Q: What is the starting design, and how does it sit on its target?

A: It is an antibody Fv, with a heavy chain (HC) and a light chain (LC), against an MJ1316 RNA cyclic group end recognition domain-containing protein from Pyrodictiaceae. All structures and outcomes here are computed, not measured.

Q: The target sequence is: MPGRRGEIHEAVARFFHTSSTGYIVIAERGTATGVKRIPRERIARVTRSHLVLEDGTVIPLHRVIAIEDGEGGTIWQRYKSSKDGEREA

The starting design is: VH: QVQLVQSGAEVKKPGSSVKVSCRASGGSSRDPRMSWVRQAPGQGLEWMGGIILIYGTAHYAQKFQGRVTITADASTSTAYMELSSLRSEDTAVYYCARLVLVYDEETGDYFYIMAYWGQGTLVTVSS VL: AIRMTQSPSSVSASVGDRVTITCRASQSIDSAVAWYQQKPGKAPKLLIYSASTLQSGVPSRFSGSGSGTDFTLTISSLQPEDFATYYCQQTFNGPYTFGPGTKVDIK

The predicted pose of the binder on its target:
Amino acid sequence: MPGRRGEIHEAVARFFHTSSTGYIVIAERGTATGVKRIPRERIARVTRSHLVLEDGTVIPLHRVIAIEDGEGGTIWQRYKSSKDGEREA
Amino acid sequence: QVQLVQSGAEVKKPGSSVKVSCRASGGSSRDPRMSWVRQAPGQGLEWMGGIILIYGTAHYAQKFQGRVTITADASTSTAYMELSSLRSEDTAVYYCARLVLVYDEETGDYFYIMAYWGQGTLVTVSS
Amino acid sequence: AIRMTQSPSSVSASVGDRVTITCRASQSIDSAVAWYQQKPGKAPKLLIYSASTLQSGVPSRFSGSGSGTDFTLTISSLQPEDFATYYCQQTFNGPYTFGPGTKVDIK
Repeated sequence: MPGRRGEIHEAVARFFHTSSTGYIVIAERGTATGVKRIPRERIARVTRSHLVLEDGTVIPLHRVIAIEDGEGGTIWQRYKSSKDGEREA
Repeated sequence: QVQLVQSGAEVKKPGSSVKVSCRASGGSSRDPRMSWVRQAPGQGLEWMGGIILIYGTAHYAQKFQGRVTITADASTSTAYMELSSLRSEDTAVYYCARLVLVYDEETGDYFYIMAYWGQGTLVTVSS
Repeated sequence: AIRMTQSPSSVSASVGDRVTITCRASQSIDSAVAWYQQKPGKAPKLLIYSASTLQSGVPSRFSGSGSGTDFTLTISSLQPEDFATYYCQQTFNGPYTFGPGTKVDIK
């Protein structure tokens, strides 16, 4: 079973190189929602451990909780509903 | 495999504006990013700004903020750079460059490189 | 913005010489450096990206190394066609600043 960092990296990397729109959603204390949505276009680089934004901000990948497309759909999320997984299993 | 063709040379008077075009052909990209880089005679390369063609979202170096406007027409794969309030020190060759997203197998990183460059457009500002 | 410096500003060397050009970033940028060759009247040509990865079609006499703040471009055996100006560029985040350039003259 791949590690959590490997799963997150794969999802973020796939989003980064296949999508021109959408958002990376991270956990962020101090916001009203507890999250921050980072537009795809603000991302300059994806490494195995972090994102680098165009303004130089470095965000560890373990802070990523979801990935959204440009149409409001969820591409990936850290915790999927077990109902969906049980249905396919 | 991407080819960038820029508009022709221009001679401008101080205080005027210039708009340089850069049309891309060939290749495909989900994230068609372009940068503008200038080079004054005998000087080095200076990054001015960039744009993501399908969004028209532009970013500028601080030095050019307020004088440069970078726009795009995604339907024609063309980026534009307009520099206003021209001065003699704006005399330069203006290049466009297309960014390509690459994967480095050793580091596992994805990032952009300026792999394709236009032929350059000489803008001369003289009274 | 991240500042880039280069050394030397120019060098004269003979065919067959080993030429080394260095580049320093004002902050750590991991391996996010590209190197370009520019000949008079031509657009820059990408040689190396990610500090050490050769772009397709670039001769193997070109190599790059470094990480953090200090980076090096090496030409192992200088050829007549290598007469040019060489630029480093940080590719970490915008603005994507260039070094001031190193002119290589062949004697």

Which residues meet?

A: Numbering runs sequentially along each chain, and residues without HC or LC belong to the target. HC CDR3 lies across the helix bearing Phe16 and His17 and the strand bearing Arg45 and Val46. HC CDR1 and CDR2 reach Ser20, Thr21, Arg40 and Glu41, while LC CDR3 runs from Arg45 to Glu54 and Gly56. This design is the first reference, and each round is compared with the best so far.

Q: What does LC G94R do to the strength of the complex?

A: It is predicted to weaken it greatly. The backbone of LC Gly94, in CDR3, hydrogen-bonds to Glu54, and with arginine no reliable pose emerges. Opposite charges might seem attractive, but such a close approach probably needs glycine's small size or flexibility.

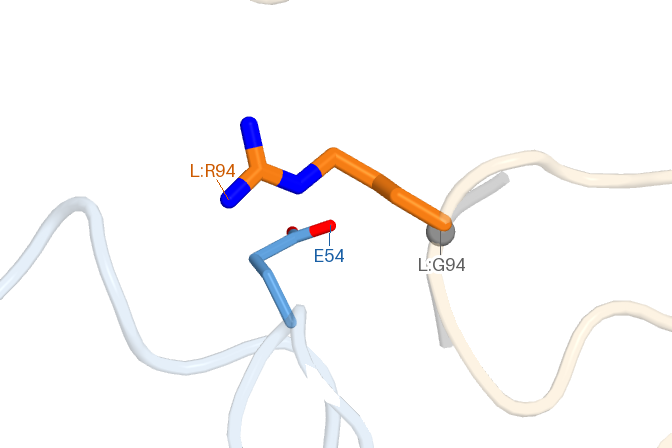
LC G94R beside Glu54, with the old side chain gray, the new one orange and target residues blue. Here and below, any dashes link polar atoms that lie close in one sampled model; some don't hold up in repeat predictions, and the text doesn't count them.

Q: How would HC Y112F change engagement with the target?

A: Predicted engagement is about the same, so the reference stays. This CDR3 ring still rests on Phe16 but loses its hydrogen bond to Arg40, while HC Arg33 gains one to the Ile43 backbone. The hydroxyl appears dispensable.

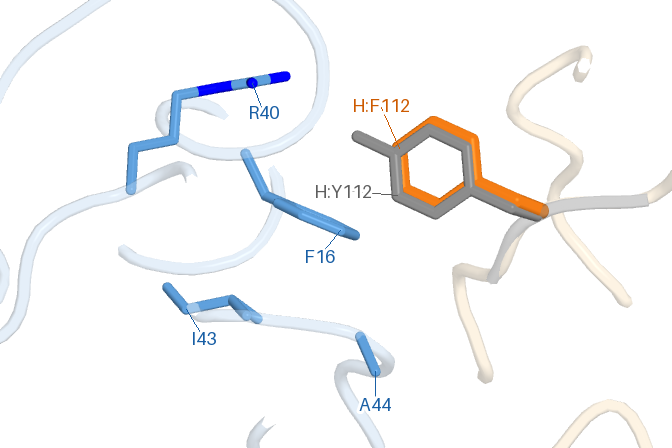
HC Y112F with Phe16, Arg40, Ile43 and Ala44.

Q: Is LC D30G with LC Y96F affinity-enhancing, affinity-reducing or neutral?

A: Strongly affinity-reducing, by prediction. LC Asp30 in CDR1 only grazes His50, whereas LC Tyr96 in CDR3 lies against Glu54 and hydrogen-bonds to it. Phenylalanine cannot make that bond, but the variant has no dependable pose, and either replacement could be responsible.

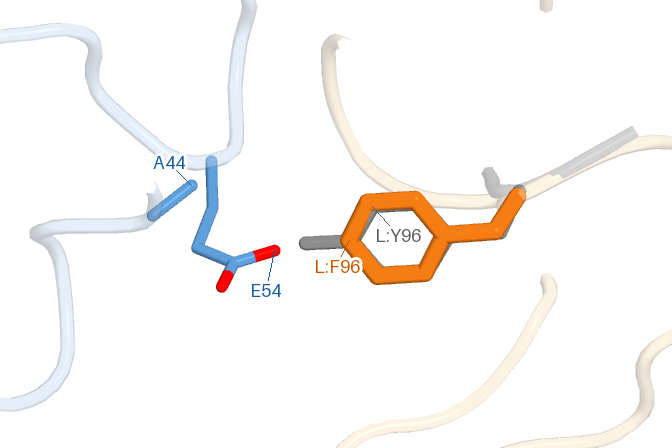
LC Y96F with Ala44 and Glu54.

Q: Does HC Y55A with LC A32D make the association less stable?

A: Yes, far less stable in the model, with no convincing pose. HC Tyr55 in CDR2 covers Ser20 and Thr21 and hydrogen-bonds to their backbone, which alanine is too short to do. LC Ala32 in CDR1 just brushes Arg45, and aspartate may fit poorly despite its complementary charge. Their effects cannot be separated.

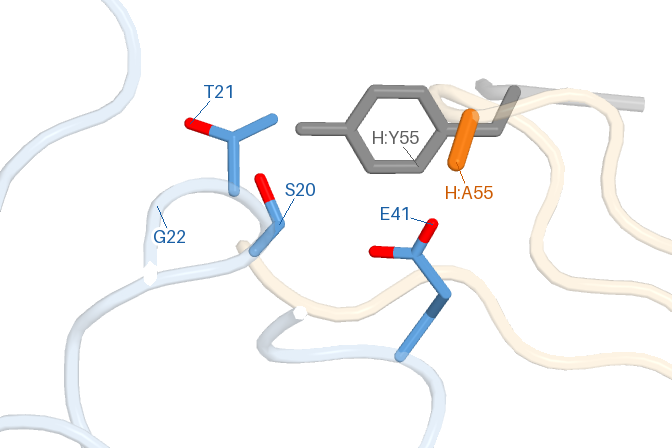
HC Y55A with Ser20, Thr21, Gly22 and Glu41.

Q: HC Y112L with LC A32D: good idea or bad idea for binding?

A: Bad idea, as computed binding drops sharply. No trustworthy pose remains. Leucine lacks the ring that HC Tyr112 sets against Phe16 and the hydroxyl it offers Arg40. LC A32D, beside Arg45, is present again, though, and could be the cause.

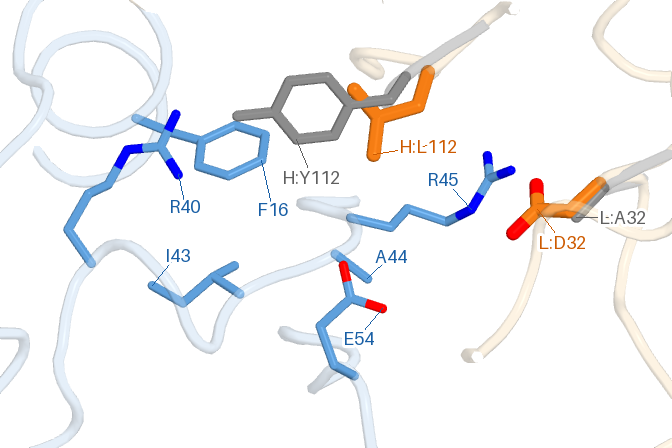
HC Y112L and LC A32D laid onto the reference pose, with Phe16, Arg40, Ala44 and Arg45.

Q: Does HC Y103K with HC Y112L bind more tightly or more loosely than the reference?

A: Much more loosely, the prediction says, again without a settled pose. HC Tyr103 has no lasting target contact, though it may shape CDR3. Since phenylalanine is tolerated at HC 112 and both leucine variants fare poorly, losing the ring against Phe16 is a plausible but unproven explanation.

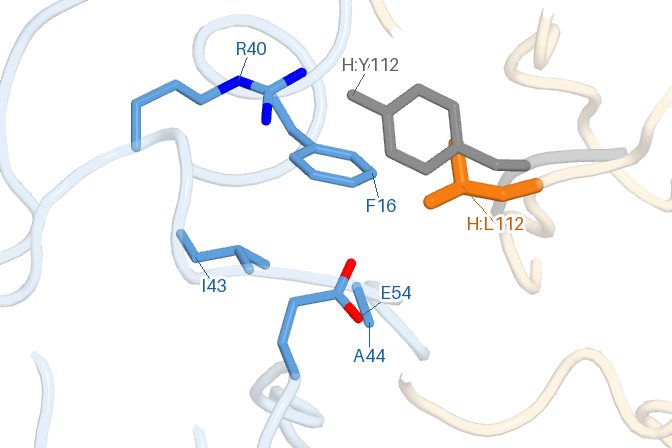
HC Y112L laid onto the reference pose, with Phe16, Arg40, Ile43, Ala44 and Glu54.

Q: What do HC T107D and HC F111Y do to the strength of the complex?

A: They weaken the modelled complex. In CDR3, HC Asp107 makes a backbone hydrogen bond to Arg48, which threonine only skims, and HC Tyr111 rests on Arg45 as phenylalanine does. However, LC Thr91 loses a hydrogen bond to Arg45, and HC Arg30 stops packing on Thr18. The added hydroxyl may disturb the arginine's surroundings.

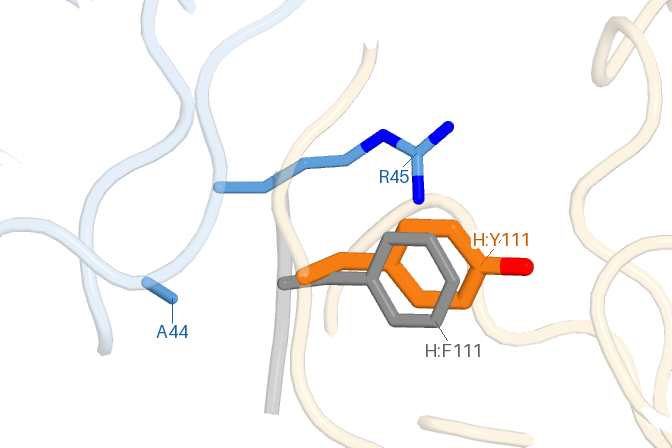
HC F111Y with Ala44 and Arg45.

Q: How would LC P95L change engagement?

A: It strengthens predicted engagement and becomes the reference. LC Pro95 in CDR3 has no stable target contact, and leucine only grazes Glu54. HC Tyr112 gains packing on Ala44, while HC Tyr55 loses packing on Ser20 and LC Tyr96 loses its hydrogen bond to Glu54. These contacts hardly explain the gain, but removing proline's constraint may let the loop settle better.

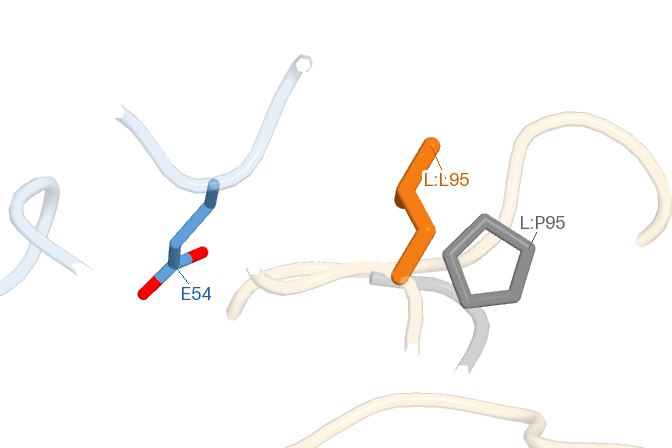
LC P95L beside Glu54.

Q: How would you classify LC G94K with LC L95V?

A: As strongly affinity-reducing in the prediction, with no reliable pose. Valine shortens a side chain that scarcely meets Glu54, while lysine replaces the glycine whose backbone bonds to it. Valine may contribute, but the result echoes LC G94R and suggests little room for a long side chain at LC 94.

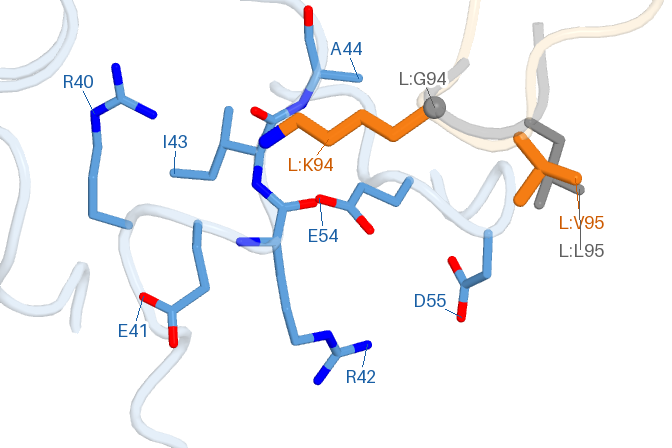
LC G94K and LC L95V laid onto the reference pose, with Arg40, Glu41, Ala44, Glu54 and Asp55.

Q: Does HC D109E with HC Y112Q make the association less stable?

A: Yes, computed stability falls steeply, and the pose is uncertain. HC Asp109 in CDR3 forms a salt bridge with Arg45 and rests on Thr47, and glutamate carries that charge farther out. Glutamine removes the HC Tyr112 ring from Phe16 and Ala44. Either could matter, although the result fits a preference for an aromatic at HC 112.

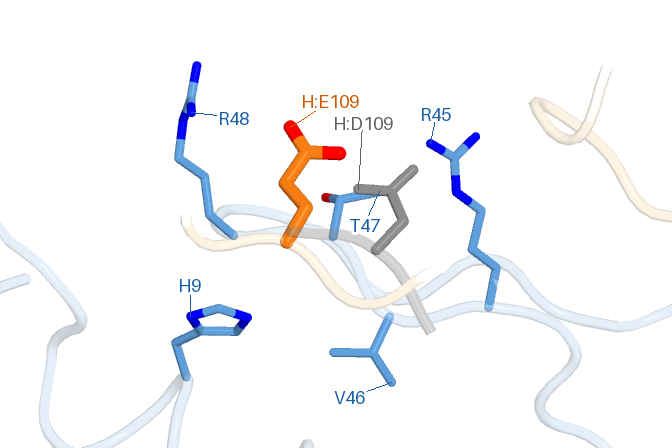
HC D109E with His9, Arg45, Val46, Thr47 and Arg48.

Q: HC Y110Q with HC F111L: good or bad for binding?

A: Bad, as predicted binding drops. Glutamine at HC 110 keeps the Val46 backbone bond and Phe16 contact, and bonds to the Ala13 backbone, but loses tyrosine's packing on Ala13 and His17. HC Leu111 still meets Arg45, and LC Asp30 gains a salt bridge to that arginine, yet LC Thr91 loses its hydrogen bonds there. The new polar contacts apparently cannot make up for the losses.

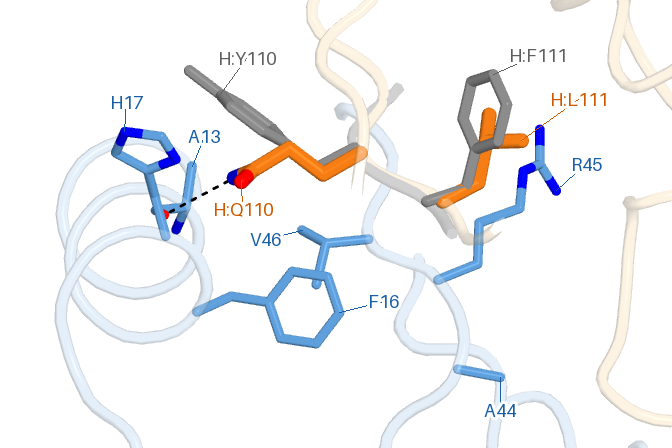
HC Y110Q and HC F111L with Ala13, Phe16, His17, Arg45 and Val46.

Q: Does HC D31W with HC T107L bind more tightly or more loosely?

A: It is expected to bind far more loosely, and no credible pose is found. Tryptophan puts bulk in CDR1 where HC Asp31 forms a salt bridge with Arg40. HC Thr107 bonds to Arg48 through its backbone in this reference, which leucine could in principle preserve. That casts suspicion on tryptophan without isolating it.

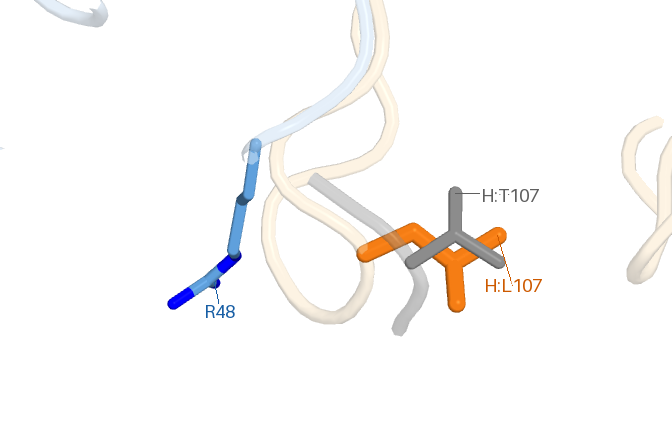
HC T107L beside Arg48.

Q: What do HC Y110P and HC F111Y do to the strength of the complex?

A: They weaken it greatly in the model, leaving no clear pose. Proline removes the ring lying on Ala13, Phe16 and His17, and lacks the amide hydrogen that backbone pairing with Val46 may need. HC F111Y, over Arg45, keeps a pose in its earlier pairing, so proline is the likelier disruption.

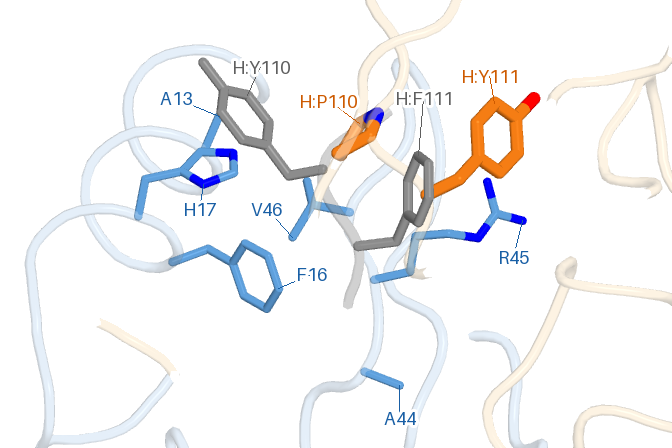
HC Y110P and HC F111Y with Ala13, Phe16, His17, Arg45 and Val46.

Q: How would HC Y55H with HC G108L change engagement?

A: They strengthen predicted engagement, and both enter the reference. HC His55 keeps tyrosine's packing on Thr21 and adds a hydrogen bond to the Ser20 backbone. HC Gly108 in CDR3 only brushes His9, Val46 and Arg48, whereas leucine packs against Arg48. A smaller polar ring and added nonpolar surface may both help, but neither is tested alone.

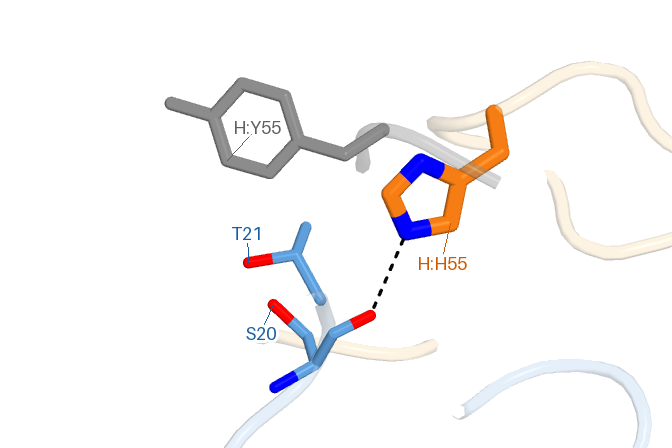
HC Y55H with Ser20 and Thr21.

Q: How would you classify HC F111D with LC F92W?

A: Strongly affinity-reducing, as computed. HC Asp111 keeps phenylalanine's contact with Arg45 and adds a salt bridge. In LC CDR3, tryptophan keeps the Val52 contact but trades Val58 for Arg45. LC Thr91 loses its hydrogen bonds to Arg45, so preserving the arrangement around this arginine may matter more than adding an opposite charge.

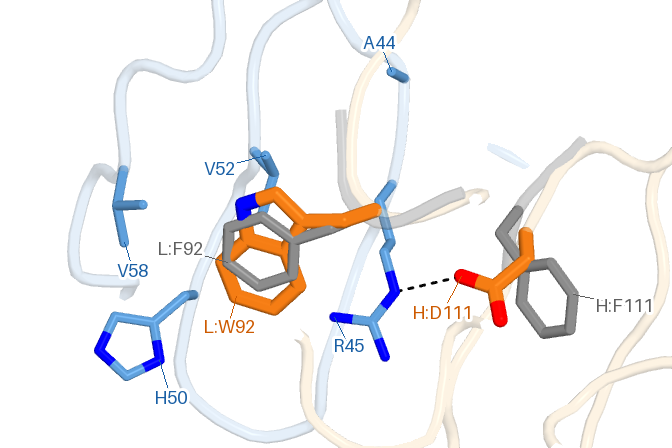
HC F111D and LC F92W with Ala44, Arg45, His50, Val52 and Val58.

Q: Does HC I52F with LC N93H make the association less stable?

A: No, it is predicted to become more stable, and both replacements are kept. In CDR2, HC Phe52 retains isoleucine's contact with Glu41 and also reaches Ser20. LC His93 rests on Gly56 as asparagine does. HC Arg33 gains a salt bridge with Glu54, and the backbones of LC Phe92 and LC Leu95 bond to Arg45 and Glu54 respectively, though HC Arg30 loses packing on Thr18. The rings may seat both chains better, but the credit cannot be divided.

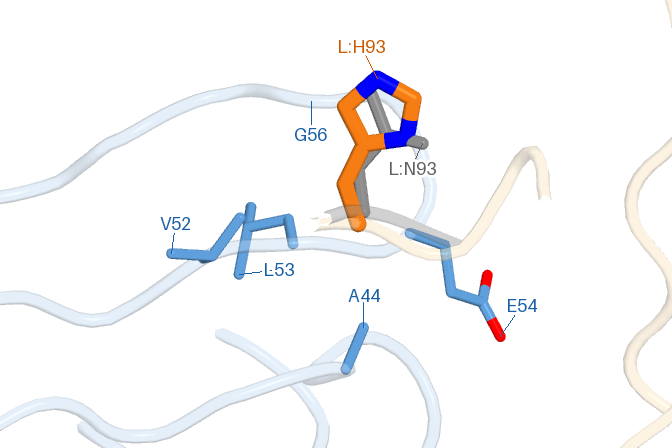
LC N93H with Ala44, Val52, Leu53, Glu54 and Gly56.

Q: Which design is best overall?

A: The one carrying HC I52F, Y55H and G108L with LC N93H and P95L. It is predicted to bind far better than the start, with a confidently modelled interface.

Its sequence is: VH: QVQLVQSGAEVKKPGSSVKVSCRASGGSSRDPRMSWVRQAPGQGLEWMGGIFLIHGTAHYAQKFQGRVTITADASTSTAYMELSSLRSEDTAVYYCARLVLVYDEETLDYFYIMAYWGQGTLVTVSS VL: AIRMTQSPSSVSASVGDRVTITCRASQSIDSAVAWYQQKPGKAPKLLIYSASTLQSGVPSRFSGSGSGTDFTLTISSLQPEDFATYYCQQTFHGLYTFGPGTKVDIK

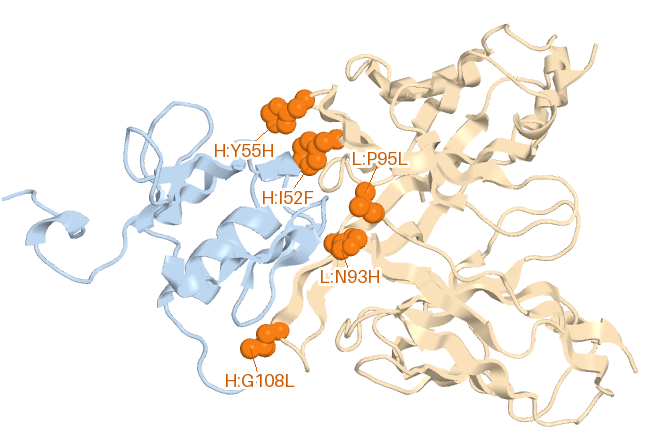
The final complex, with the target pale blue, the binder pale orange and side chains that differ from the start as orange spheres.

Q: What does this target want from a binder?

A: The predictions favor an aromatic HC CDR3, with tyrosine at HC 110 against the Phe16 helix and its backbone paired with Val46, and tyrosine or phenylalanine at HC 112. Arg45 is best served by the existing HC Asp109, HC Phe111 and LC Thr91. Every variant changing HC Phe111 fares worse, though each carries another replacement.

Near Glu54, they favor glycine at LC 94, leucine over proline at LC 95, and the HC Arg33 salt bridge. Around the edges, the favored pairs are HC His55 with HC Leu108, meeting Ser20, Thr21 and Arg48, and HC Phe52 with LC His93, meeting Ser20, Glu41 and Gly56.

They argue against long basic side chains at LC 94 and, less conclusively, against losing the rings at HC 110 and 112, placing aspartate at LC 32, or adding a salt bridge at the cost of the hydrogen bonds around Arg45.